# Pairing a minibinder with the strands of a dirigent protein

How can a small protein hold a site where strand backbone, hydrophobic side chains and acidic groups lie close together? It has to satisfy hydrogen bonds and cover greasy surface while accommodating the charges in between. Here the target is dirigent protein 21-like from Typha, possibly a single domain of it, and the binder has 94 residues.

Target: MYVIDDSLTDGPSPTSAVVGRAQGFYMFASLKDSALLVNMNVVLTEGKYNGSTLAILGWDPILSPVRELSVVGGSGLFRMARGYVIWKTYLFNITTGDAVLELDVYAMQVKKCSVSN

Starting binder: SIYLNEEDLQPLAELIKAALFRLLRRLRRRRRRGDRGSDTRFRIRESYDPNGDTLRIELTIRTKDGDKEYEQKFIYNEPNEEGKKFLERLKKYQ

Folding the sequences together gives this model.
């Protein structure tokens, strides 16, 4: 199990502005294929969502050009969020292990369940 | 889009390297069978850093899905001898 504690930026350049942080872990999730289980929080630090989080869980086949992970919850302005993330490798440095991944997050809030009316 | 800047994924680096060569072998096998419909292409670029005495190799993989095209870049940057071995290995698949 390996820690994720990394910056989120608004572009792929090293000079891009930081907009949040991803914190969690990954682990190897397949005996046959090169795939990970990713479990992390996306913590936003800019704009009106500052301090809100999205909880991301999913299957990450490493060499797939496009992966889809799930938004399984959130906090703050994202309480009870559900959705998905389109996850792409922008760049991977094999020598250093550093990587830039592109995430497109699609989330919506599930309305409160009103069992009593 | 937001961009995740991961560091120190060393356990993943060897796995990715192995998976890349499996992909390259598969692409070469398909070409030798005359498969013209390959959706995946790759390009190799090298550059020498005289200050660090290193060879930087950039492998770009492009995959088409309909009208969309996806691009992934993989960097290998090592001392010249190790870099040359890696480059020669990659060129076998062109």
């Amino acid at each position: 199990m390996y820690v994720i504690d990394d910056s989120l930026t608004d572009g792929p350049s090293p000079t891009s502005a930081v907009v949040g942080r991803a914190q969690g872990f990954y682990m190897f999730a397949s005996l046959k294929d090169s795939a990970l289980l990713v479990n992390m929080n996306v913590v936003l630090t800019e704009g009106k969502y500052n301090g809100s989080t999205l909880a991301i869980l999913g299957w990450d086949p490493i060499l797939s050009p496009v992966r889809e992970l799930s938004v399984v919850g959130g906090s703050g302005l994202f309480r009870m969020a559900r959705g998905y993330v389109i996850w792409k490798t922008y760049l991977f440095n094999i020598t250093t292990g550093d990587a830039v991944l592109e995430l497109d997050v699609y989330a919506m809030q599930v309305k409160k369940c009103s069992v009593s009316n | 889009s937001i961009y995740l800047n991961e560091e120190d994924l060393q356990p993943l680096a060897e796995l990715i390297k192995a998976a890349l060569f499996r992909l390259l072998r598969r692409l070469r096998r398909r070409r030798r069978r005359g498969d013209r419909g390959s959706d995946t292409r790759f390009r190799i670029r090298e550059s020498y850093d005289p200050n660090g005495d290193t060879l930087r190799i950039e492998l770009t993989i492009r995959t088409k899905d309909g009208d969309k095209e996806y691009e992934q870049k993989f960097i290998y940057n090592e001392p010249n001898e190790e870099g040359k071995k890696f480059l020669e290995r990659l060129k076998k698949y062109q």

All structures and binding outcomes here are computed predictions, not measurements. Each step mutates the running best and is compared with it.

## The strand pairings and the first helix

The binder's first strand runs between target segments around Ser7 and Leu101. Its first helix covers target Phe28, Ile62 and Leu63, and its fourth strand pairs with the segment around target Phe92.

Q: What happens with p.Leu12Trp in the helix and p.Ile75Trp in the fourth strand?

A: The variant ranks far worse. Binder Leu12 lies against target Phe28, Leu36 and Phe92, and binder Ile75 against target Leu91 and Asn93. With the tryptophans, no reliable complex is predicted. Either ring may be too bulky.

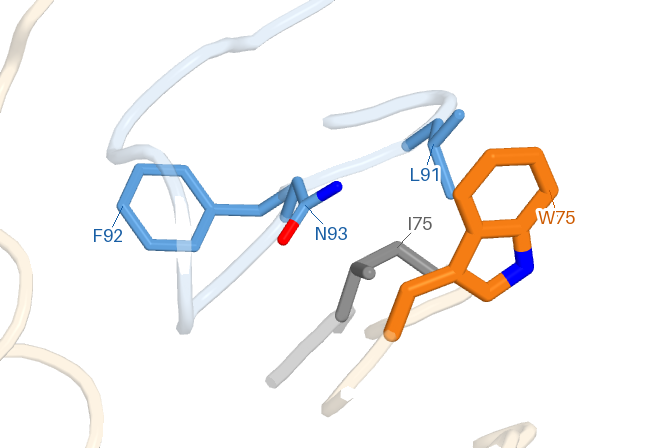
The p.Ile75Trp site beside target Leu91, Phe92 and Asn93, with the old side chain gray, the new one orange and target residues blue. These views use one predicted model apiece and draw its polar contacts as dashes; a bond that most other predictions lack is treated as absent in the text.

Q: How do p.Glu6Phe in the first strand and p.Ala13Tyr in the helix fare?

A: They rank far worse. Phenylalanine removes a like-charge pairing with target Asp6 and reaches target Ile4, while tyrosine meets target Ile94. However, binder Leu12 leaves target Phe92 and backbone bonds to target Tyr90 and Asp98 disappear, so the rings may disturb the wider fit.

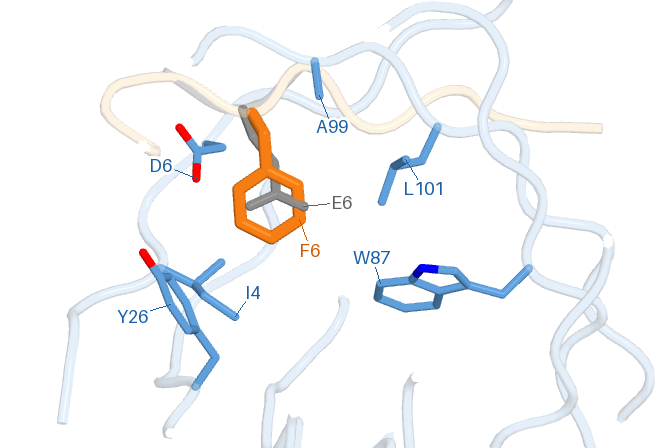
The p.Glu6Phe site with target Ile4, Asp6, Ala99 and Leu101.

Q: What follows from p.Tyr3Glu, p.Leu4Phe and p.Glu6Asp, all in the first strand?

A: The ranking is far worse, and no dependable pose emerges. Binder Tyr3 covers target Asp10, Pro12 and Glu102, so an acid there could be repelled, and position 6 stays acidic beside target Asp6. The effect of phenylalanine cannot be separated out.

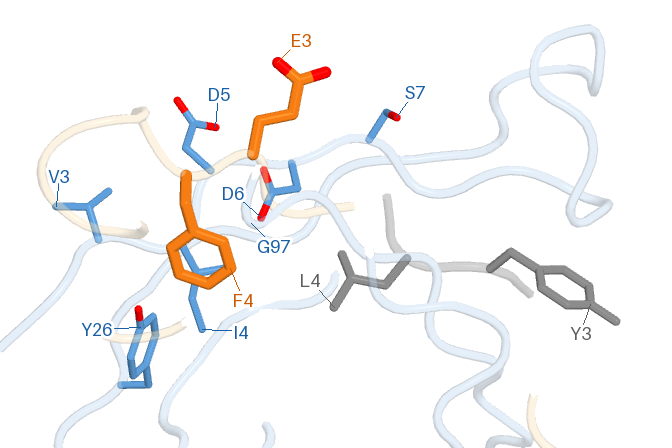
The p.Tyr3Glu and p.Leu4Phe variant overlaid on the earlier design's pose, with target Ile4, Asp5, Asp6 and Ser7.

Q: What do p.Asn5Gln and p.Glu6Gln do in the same strand?

A: This pair ranks better and becomes the running best. Binder Gln5 keeps the hydrogen bond to target Thr9 and, being longer than asparagine, reaches the backbone of target Pro12 and Ser13. Binder Gln6 stays beside target Asp6 without the like charge. Either change could account for the gain.

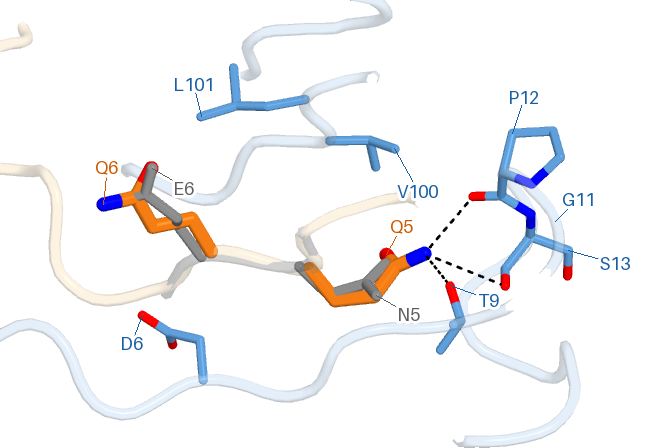
The p.Asn5Gln and p.Glu6Gln sites with target Asp6, Thr9, Pro12 and Ser13.

Q: Where does the design rank with p.Gln5Leu plus the helix mutations p.Gln10Leu and p.Ala19Ile?

A: It ranks worse. Binder Leu5 still touches target Thr9 and Val100 but cannot make side-chain hydrogen bonds, and binder Leu10 gives up the bond to target Thr96. Isoleucine adds contact with target Ser34, apparently too little to offset the polar losses.

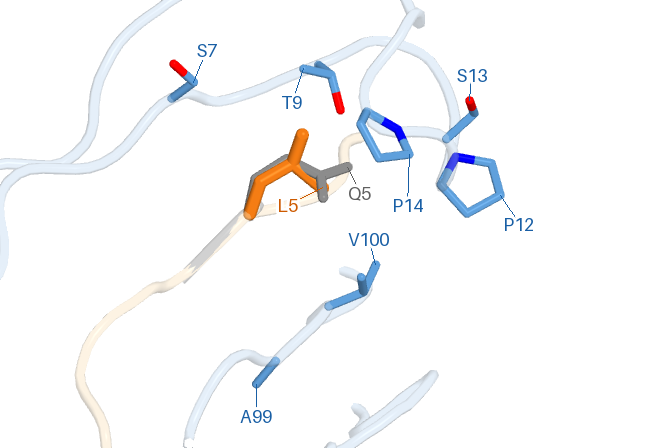
The p.Gln5Leu site with target Thr9, Pro12, Ser13 and Val100.

Q: What comes of p.Tyr3Trp, p.Leu4Phe and, in the loop after the strand, p.Glu7Gln?

A: The result ranks better, and all three are carried forward. Binder Trp3 extends to target Tyr90. Binder Phe4 fills more of the pocket that held leucine, adding target Ile4, Ala22, Met40 and Leu103, while binder Gln7 removes a negative charge near target Asp6. The same phenylalanine appears in step 3, which suggests that the acidic mutations cause that setback.

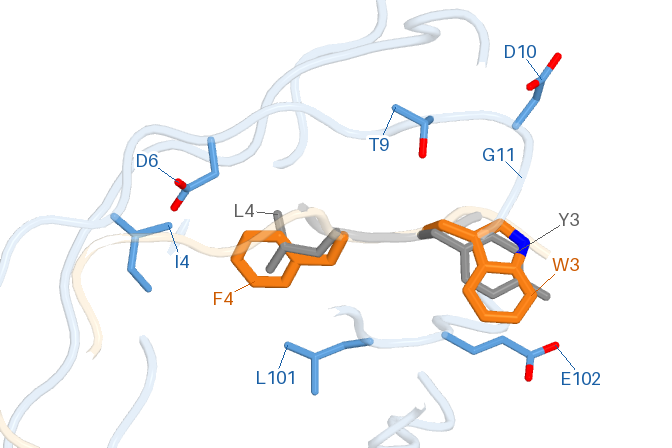
The p.Tyr3Trp and p.Leu4Phe sites with target Ile4, Asp6, Thr9, Leu101 and Glu102.

## The hydrophobic patch and the loop beside it

Q: What is the effect of p.Ala13Asn in the helix with p.Phe74Asn in the fourth strand?

A: The design ranks far worse. Binder Asn13 gains a bond to the backbone of target Ile94. But where binder Phe74 covers target Leu63 and Phe92, asparagine only grazes Phe92. Losing that hydrophobic cover is the likelier cause.

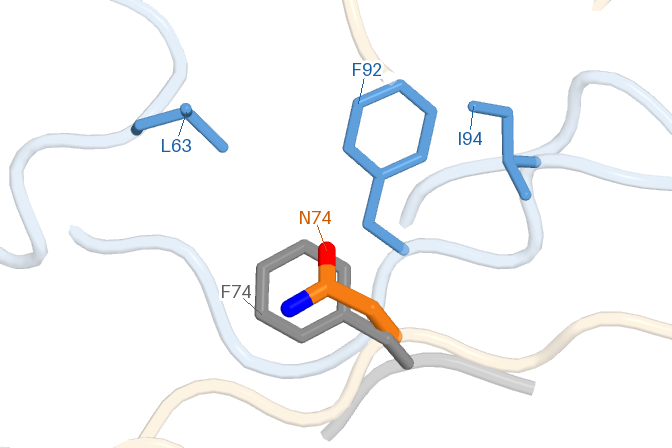
The p.Phe74Asn site with target Leu63, Phe92 and Ile94.

Q: How do p.Gln7Glu in the loop and p.Asn77Asp in the fourth strand compare?

A: They rank about the same, and neither is kept. Binder Glu7 sits near the like charges of target Asp6 and Asp98, while binder Asp77 gains a hydrogen bond to target Asn93. The effects may cancel, or both may be small.

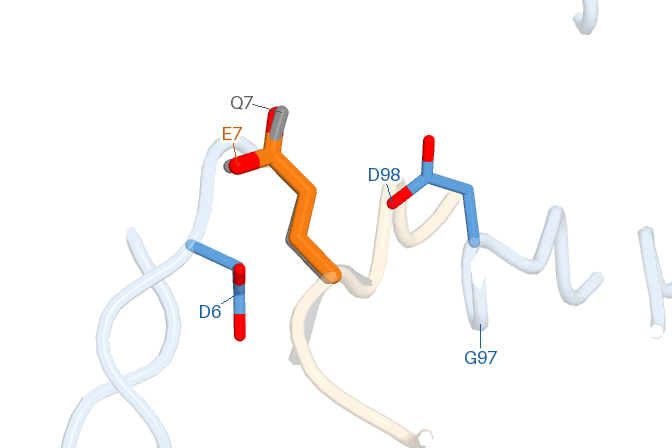
The p.Gln7Glu site with target Asp6, Gly97 and Asp98.

## The first strand and its pocket

Q: What happens when p.Phe4Arg accompanies p.Pro11Ala in the helix?

A: The pair ranks far worse. Arginine forms a salt bridge with target Asp6 but loses the ring's contacts with target Ile4, Ala22, Met40, Trp87 and Leu103. Alanine touches target Tyr2 as proline does. A salt bridge seems poor compensation for an underfilled hydrophobic pocket.

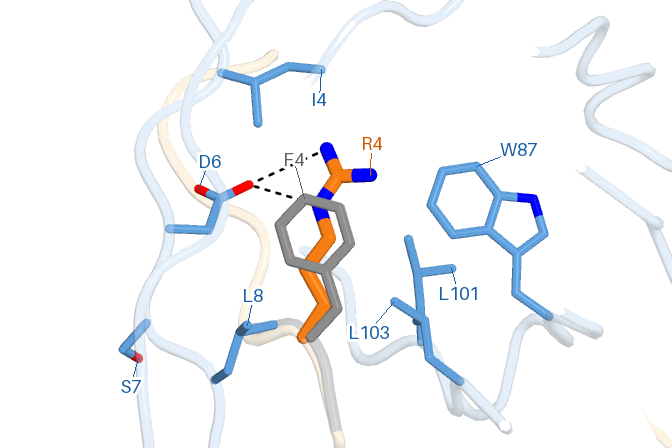
The p.Phe4Arg site with target Ile4, Asp6, Leu8, Trp87 and Leu103.

Q: What about p.Ile2Trp in the strand and p.Gln7Asn in the loop?

A: This variant ranks worse. Tryptophan reaches beyond target Leu8 to Val19, Leu44 and Val105, and asparagine keeps the backbone bond to target Asp6. Meanwhile binder Phe4 loses target Leu8 and binder Gln5 loses target Gly11, so the large ring may unsettle the strand.

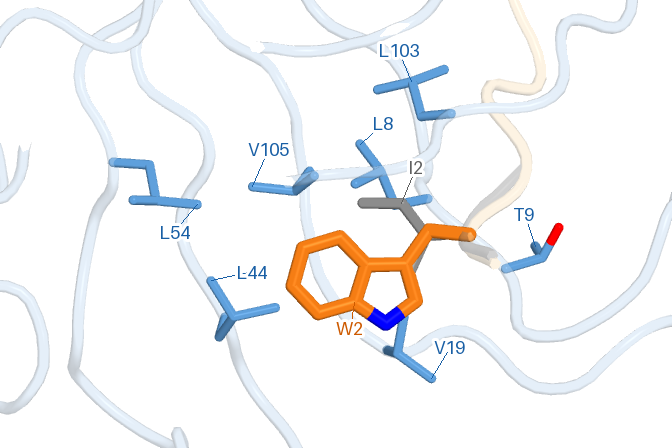
The p.Ile2Trp site with target Leu8, Val19, Leu44 and Val105.

Q: How does the design respond to p.Phe4Tyr and the loop mutation p.Leu9Asp?

A: It ranks better, giving a new running best. Tyrosine retains most of the pocket contacts and adds a hydrogen bond to target Asp6, so its ring and hydroxyl suit both sides of this site's chemistry. Binder Asp9 gives up leucine's contact with target Phe92 but bonds to target Tyr26. The credit cannot be divided between them.

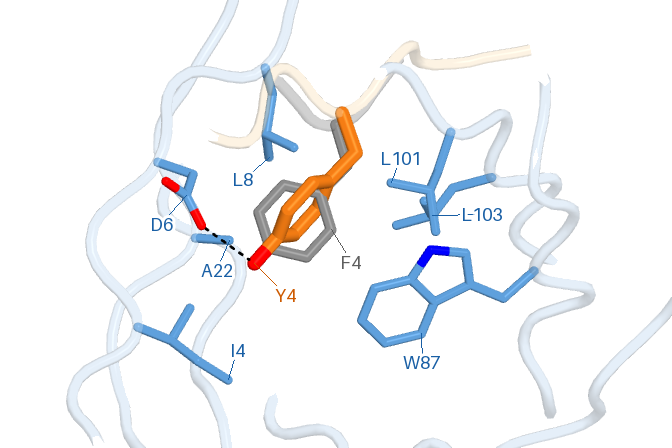
The p.Phe4Tyr site with target Asp6, Leu8, Ala22, Trp87 and Leu101.

## The helix face and the fourth strand

Q: What do p.Gln10Glu and p.Arg22Lys change along the helix?

A: The ranking stays about level, and the running best stands. Glutamate loses the bond to the backbone of target Thr96, and lysine trades a bond to target Ser34 for one to the backbone of target Lys32. Neither original bond appears essential.

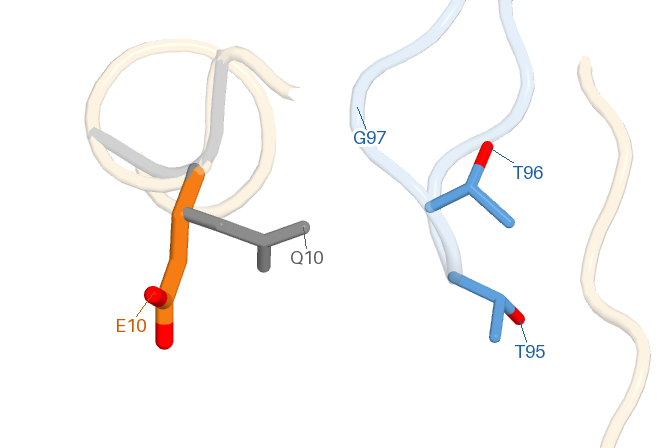
The p.Gln10Glu site with target Thr95, Thr96 and Gly97.

Q: How do p.Leu15Phe in the helix and p.Gln72Met in the fourth strand perform?

A: They rank about the same and are not retained. Phenylalanine adds target Leu36 to leucine's contacts. Methionine exchanges a bond to the backbone of target Leu63 for nonpolar contact along Leu63 and Ser64. The extra coverage brings no clear predicted benefit.

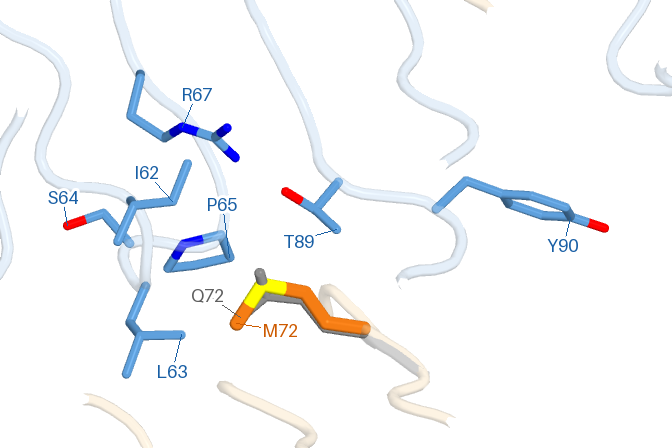
The p.Gln72Met site with target Leu63, Ser64, Pro65 and Thr89.

Q: What results from p.Leu12Val and p.Leu15Val, together with p.Glu71Arg in the fourth strand?

A: The combination ranks far worse. Binder Val12 no longer reaches target Leu36 or Ile62, although Val15 keeps its partners. Position 71 hardly meets the target with either side chain. Valine's shorter reach and lower helix preference may both matter.

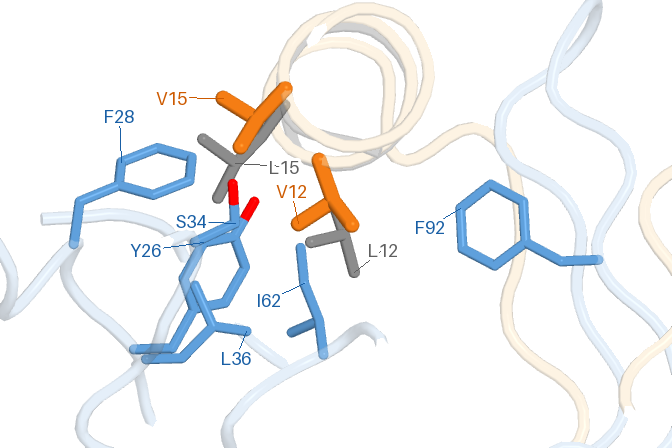
The p.Leu12Val and p.Leu15Val sites with target Phe28, Leu36, Ile62 and Phe92.

## The two strands and their neighbors

Q: What is the outcome of p.Ser1Tyr at the amino terminus and p.Lys73Ser in the fourth strand?

A: These rank far worse. Tyrosine rests against target Glu102 and Asp104 without serine's hydrogen bonds, and binder Gln5 loses its bonds to target Pro12 and Ser13. Position 73 keeps its backbone pairing with target Phe92, so a loosened first strand is the more visible explanation.

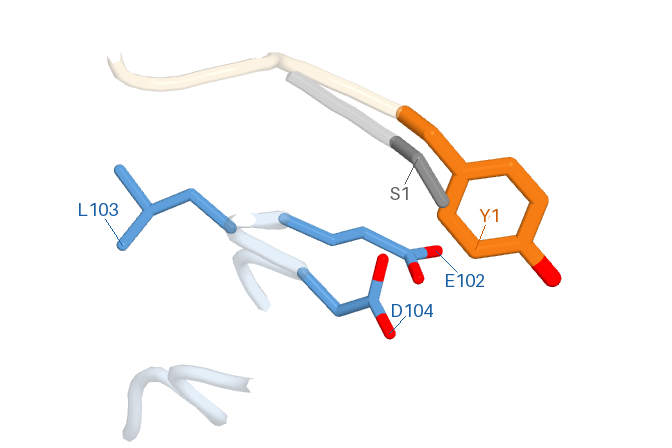
The p.Ser1Tyr site with target Glu102, Leu103 and Asp104.

Q: How does the first strand take p.Ile2Thr and p.Gln5Ile?

A: The variant ranks far worse. The strand slips by one residue: binder Ile5 takes over the pairing with target Leu101 and faces the pocket, while binder Thr2 turns from target Leu8 to Asp104. Reversing the polar and hydrophobic pattern plausibly encourages this shift.

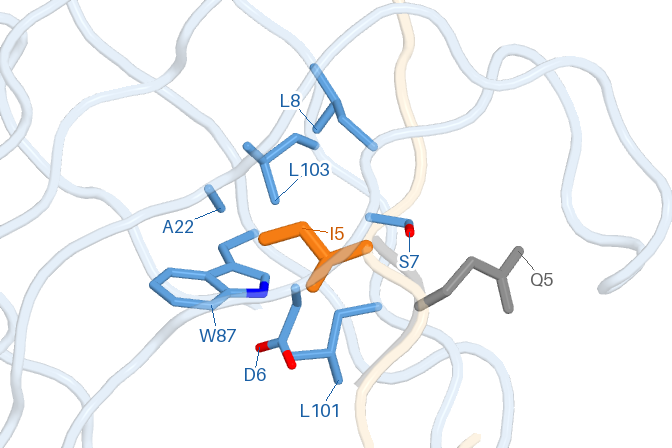
The p.Gln5Ile site with target Asp6, Ala22, Trp87 and Leu101.

Q: What happens with p.Leu12Met and p.Ile16Val in the helix, plus p.Lys73Met?

A: The design ranks about the same, so the running best is unchanged. Both helix positions lose target Ile62 but keep Phe92, and binder Met12 still reaches target Leu36. Binder Met73 preserves the backbone pairing. Methionine may approximate leucine's reach better than valine or tryptophan does.

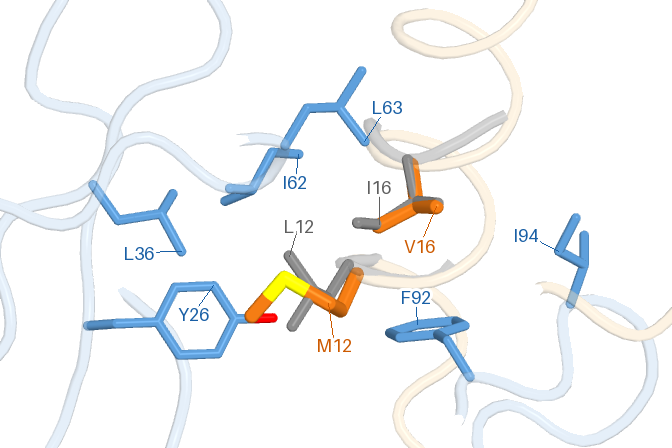
The p.Leu12Met and p.Ile16Val sites with target Tyr26, Leu36, Ile62 and Phe92.

Q: How do p.Gln6Lys in the first strand and p.Gln72Asp in the fourth work out?

A: They rank far worse. Lysine gains a salt bridge with target Asp6 but loses the bond to target Gly97. Aspartate abandons target Leu63 and Thr89 and only brushes Pro65. Either loss could outweigh the new charge pair.

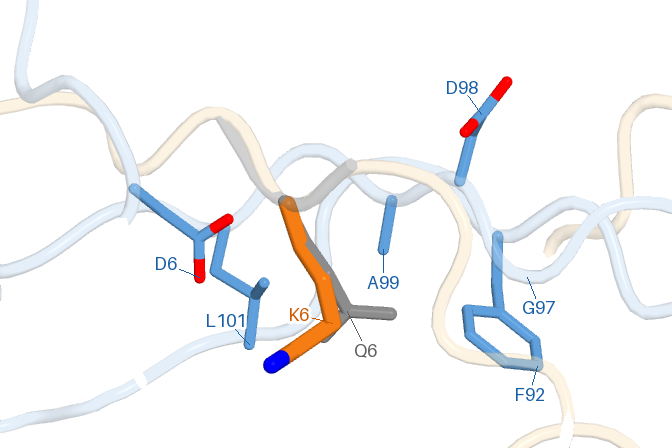
The p.Gln6Lys site with target Asp6, Gly97 and Ala99.

Q: What follows from p.Gln5Met and p.Gln7Arg?

A: The ranking is far worse. Again the strand slips, with binder Met5 entering the pocket and binder Arg7 pairing with target Ala99 and forming a salt bridge to Asp6. Binder Ser1 loses its bonds to target Glu102 and Asp104. Hydrophobic position 5 may compete for the pocket, though leucine in step 5 causes no such shift.

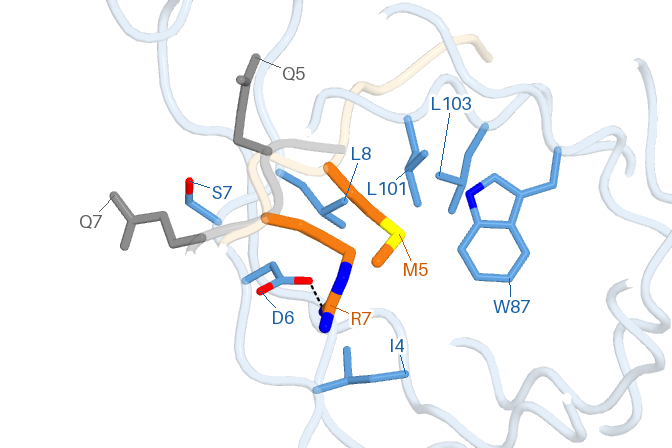
The p.Gln5Met and p.Gln7Arg sites with target Asp6, Leu8, Trp87 and Leu101.

## The whole interface

The overall best comes from step 11. It carries p.Tyr3Trp, p.Leu4Tyr, p.Asn5Gln, p.Glu6Gln, p.Glu7Gln and p.Leu9Asp, and ranks far better than the start, with a confidently predicted interface.

Final binder: SIWYQQQDDQPLAELIKAALFRLLRRLRRRRRRGDRGSDTRFRIRESYDPNGDTLRIELTIRTKDGDKEYEQKFIYNEPNEEGKKFLERLKKYQ

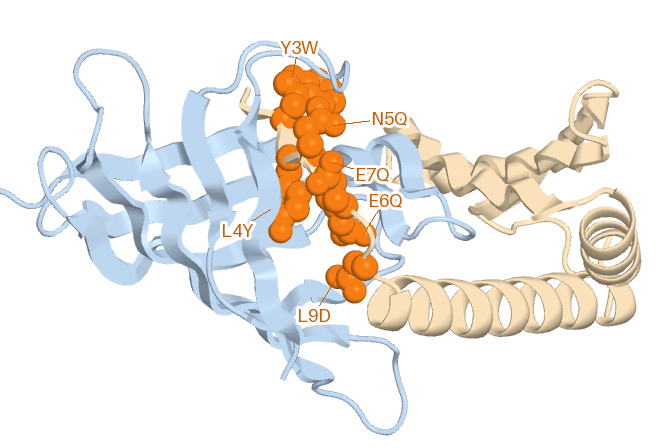
The final complex, with the target pale blue, the binder pale orange and side chains that differ from the start as orange spheres.

The predictions favor a first strand held in register, though the paired mutations leave individual contributions uncertain. On the binder, that means serine at position 1 beside the target's acids, isoleucine at 2, an aromatic at 3, and tyrosine at 4 to fill the pocket and bond to target Asp6. Glutamine suits position 5, where it reaches the target's loop backbone, and position 6, where it avoids like charge. Aspartate fits at 9, beside target Tyr26.

Elsewhere they favor medium hydrophobic side chains at binder positions 12, 16 and 75, leucine or phenylalanine at 15, and phenylalanine at 74, covering the target's surface around Ile62, Leu63 and Phe92. They weigh against a hydrophobic residue at 5, tryptophan at 2, small polar replacements at 72 or 74, and salt bridges to target Asp6 gained at the expense of pocket filling or strand pairing.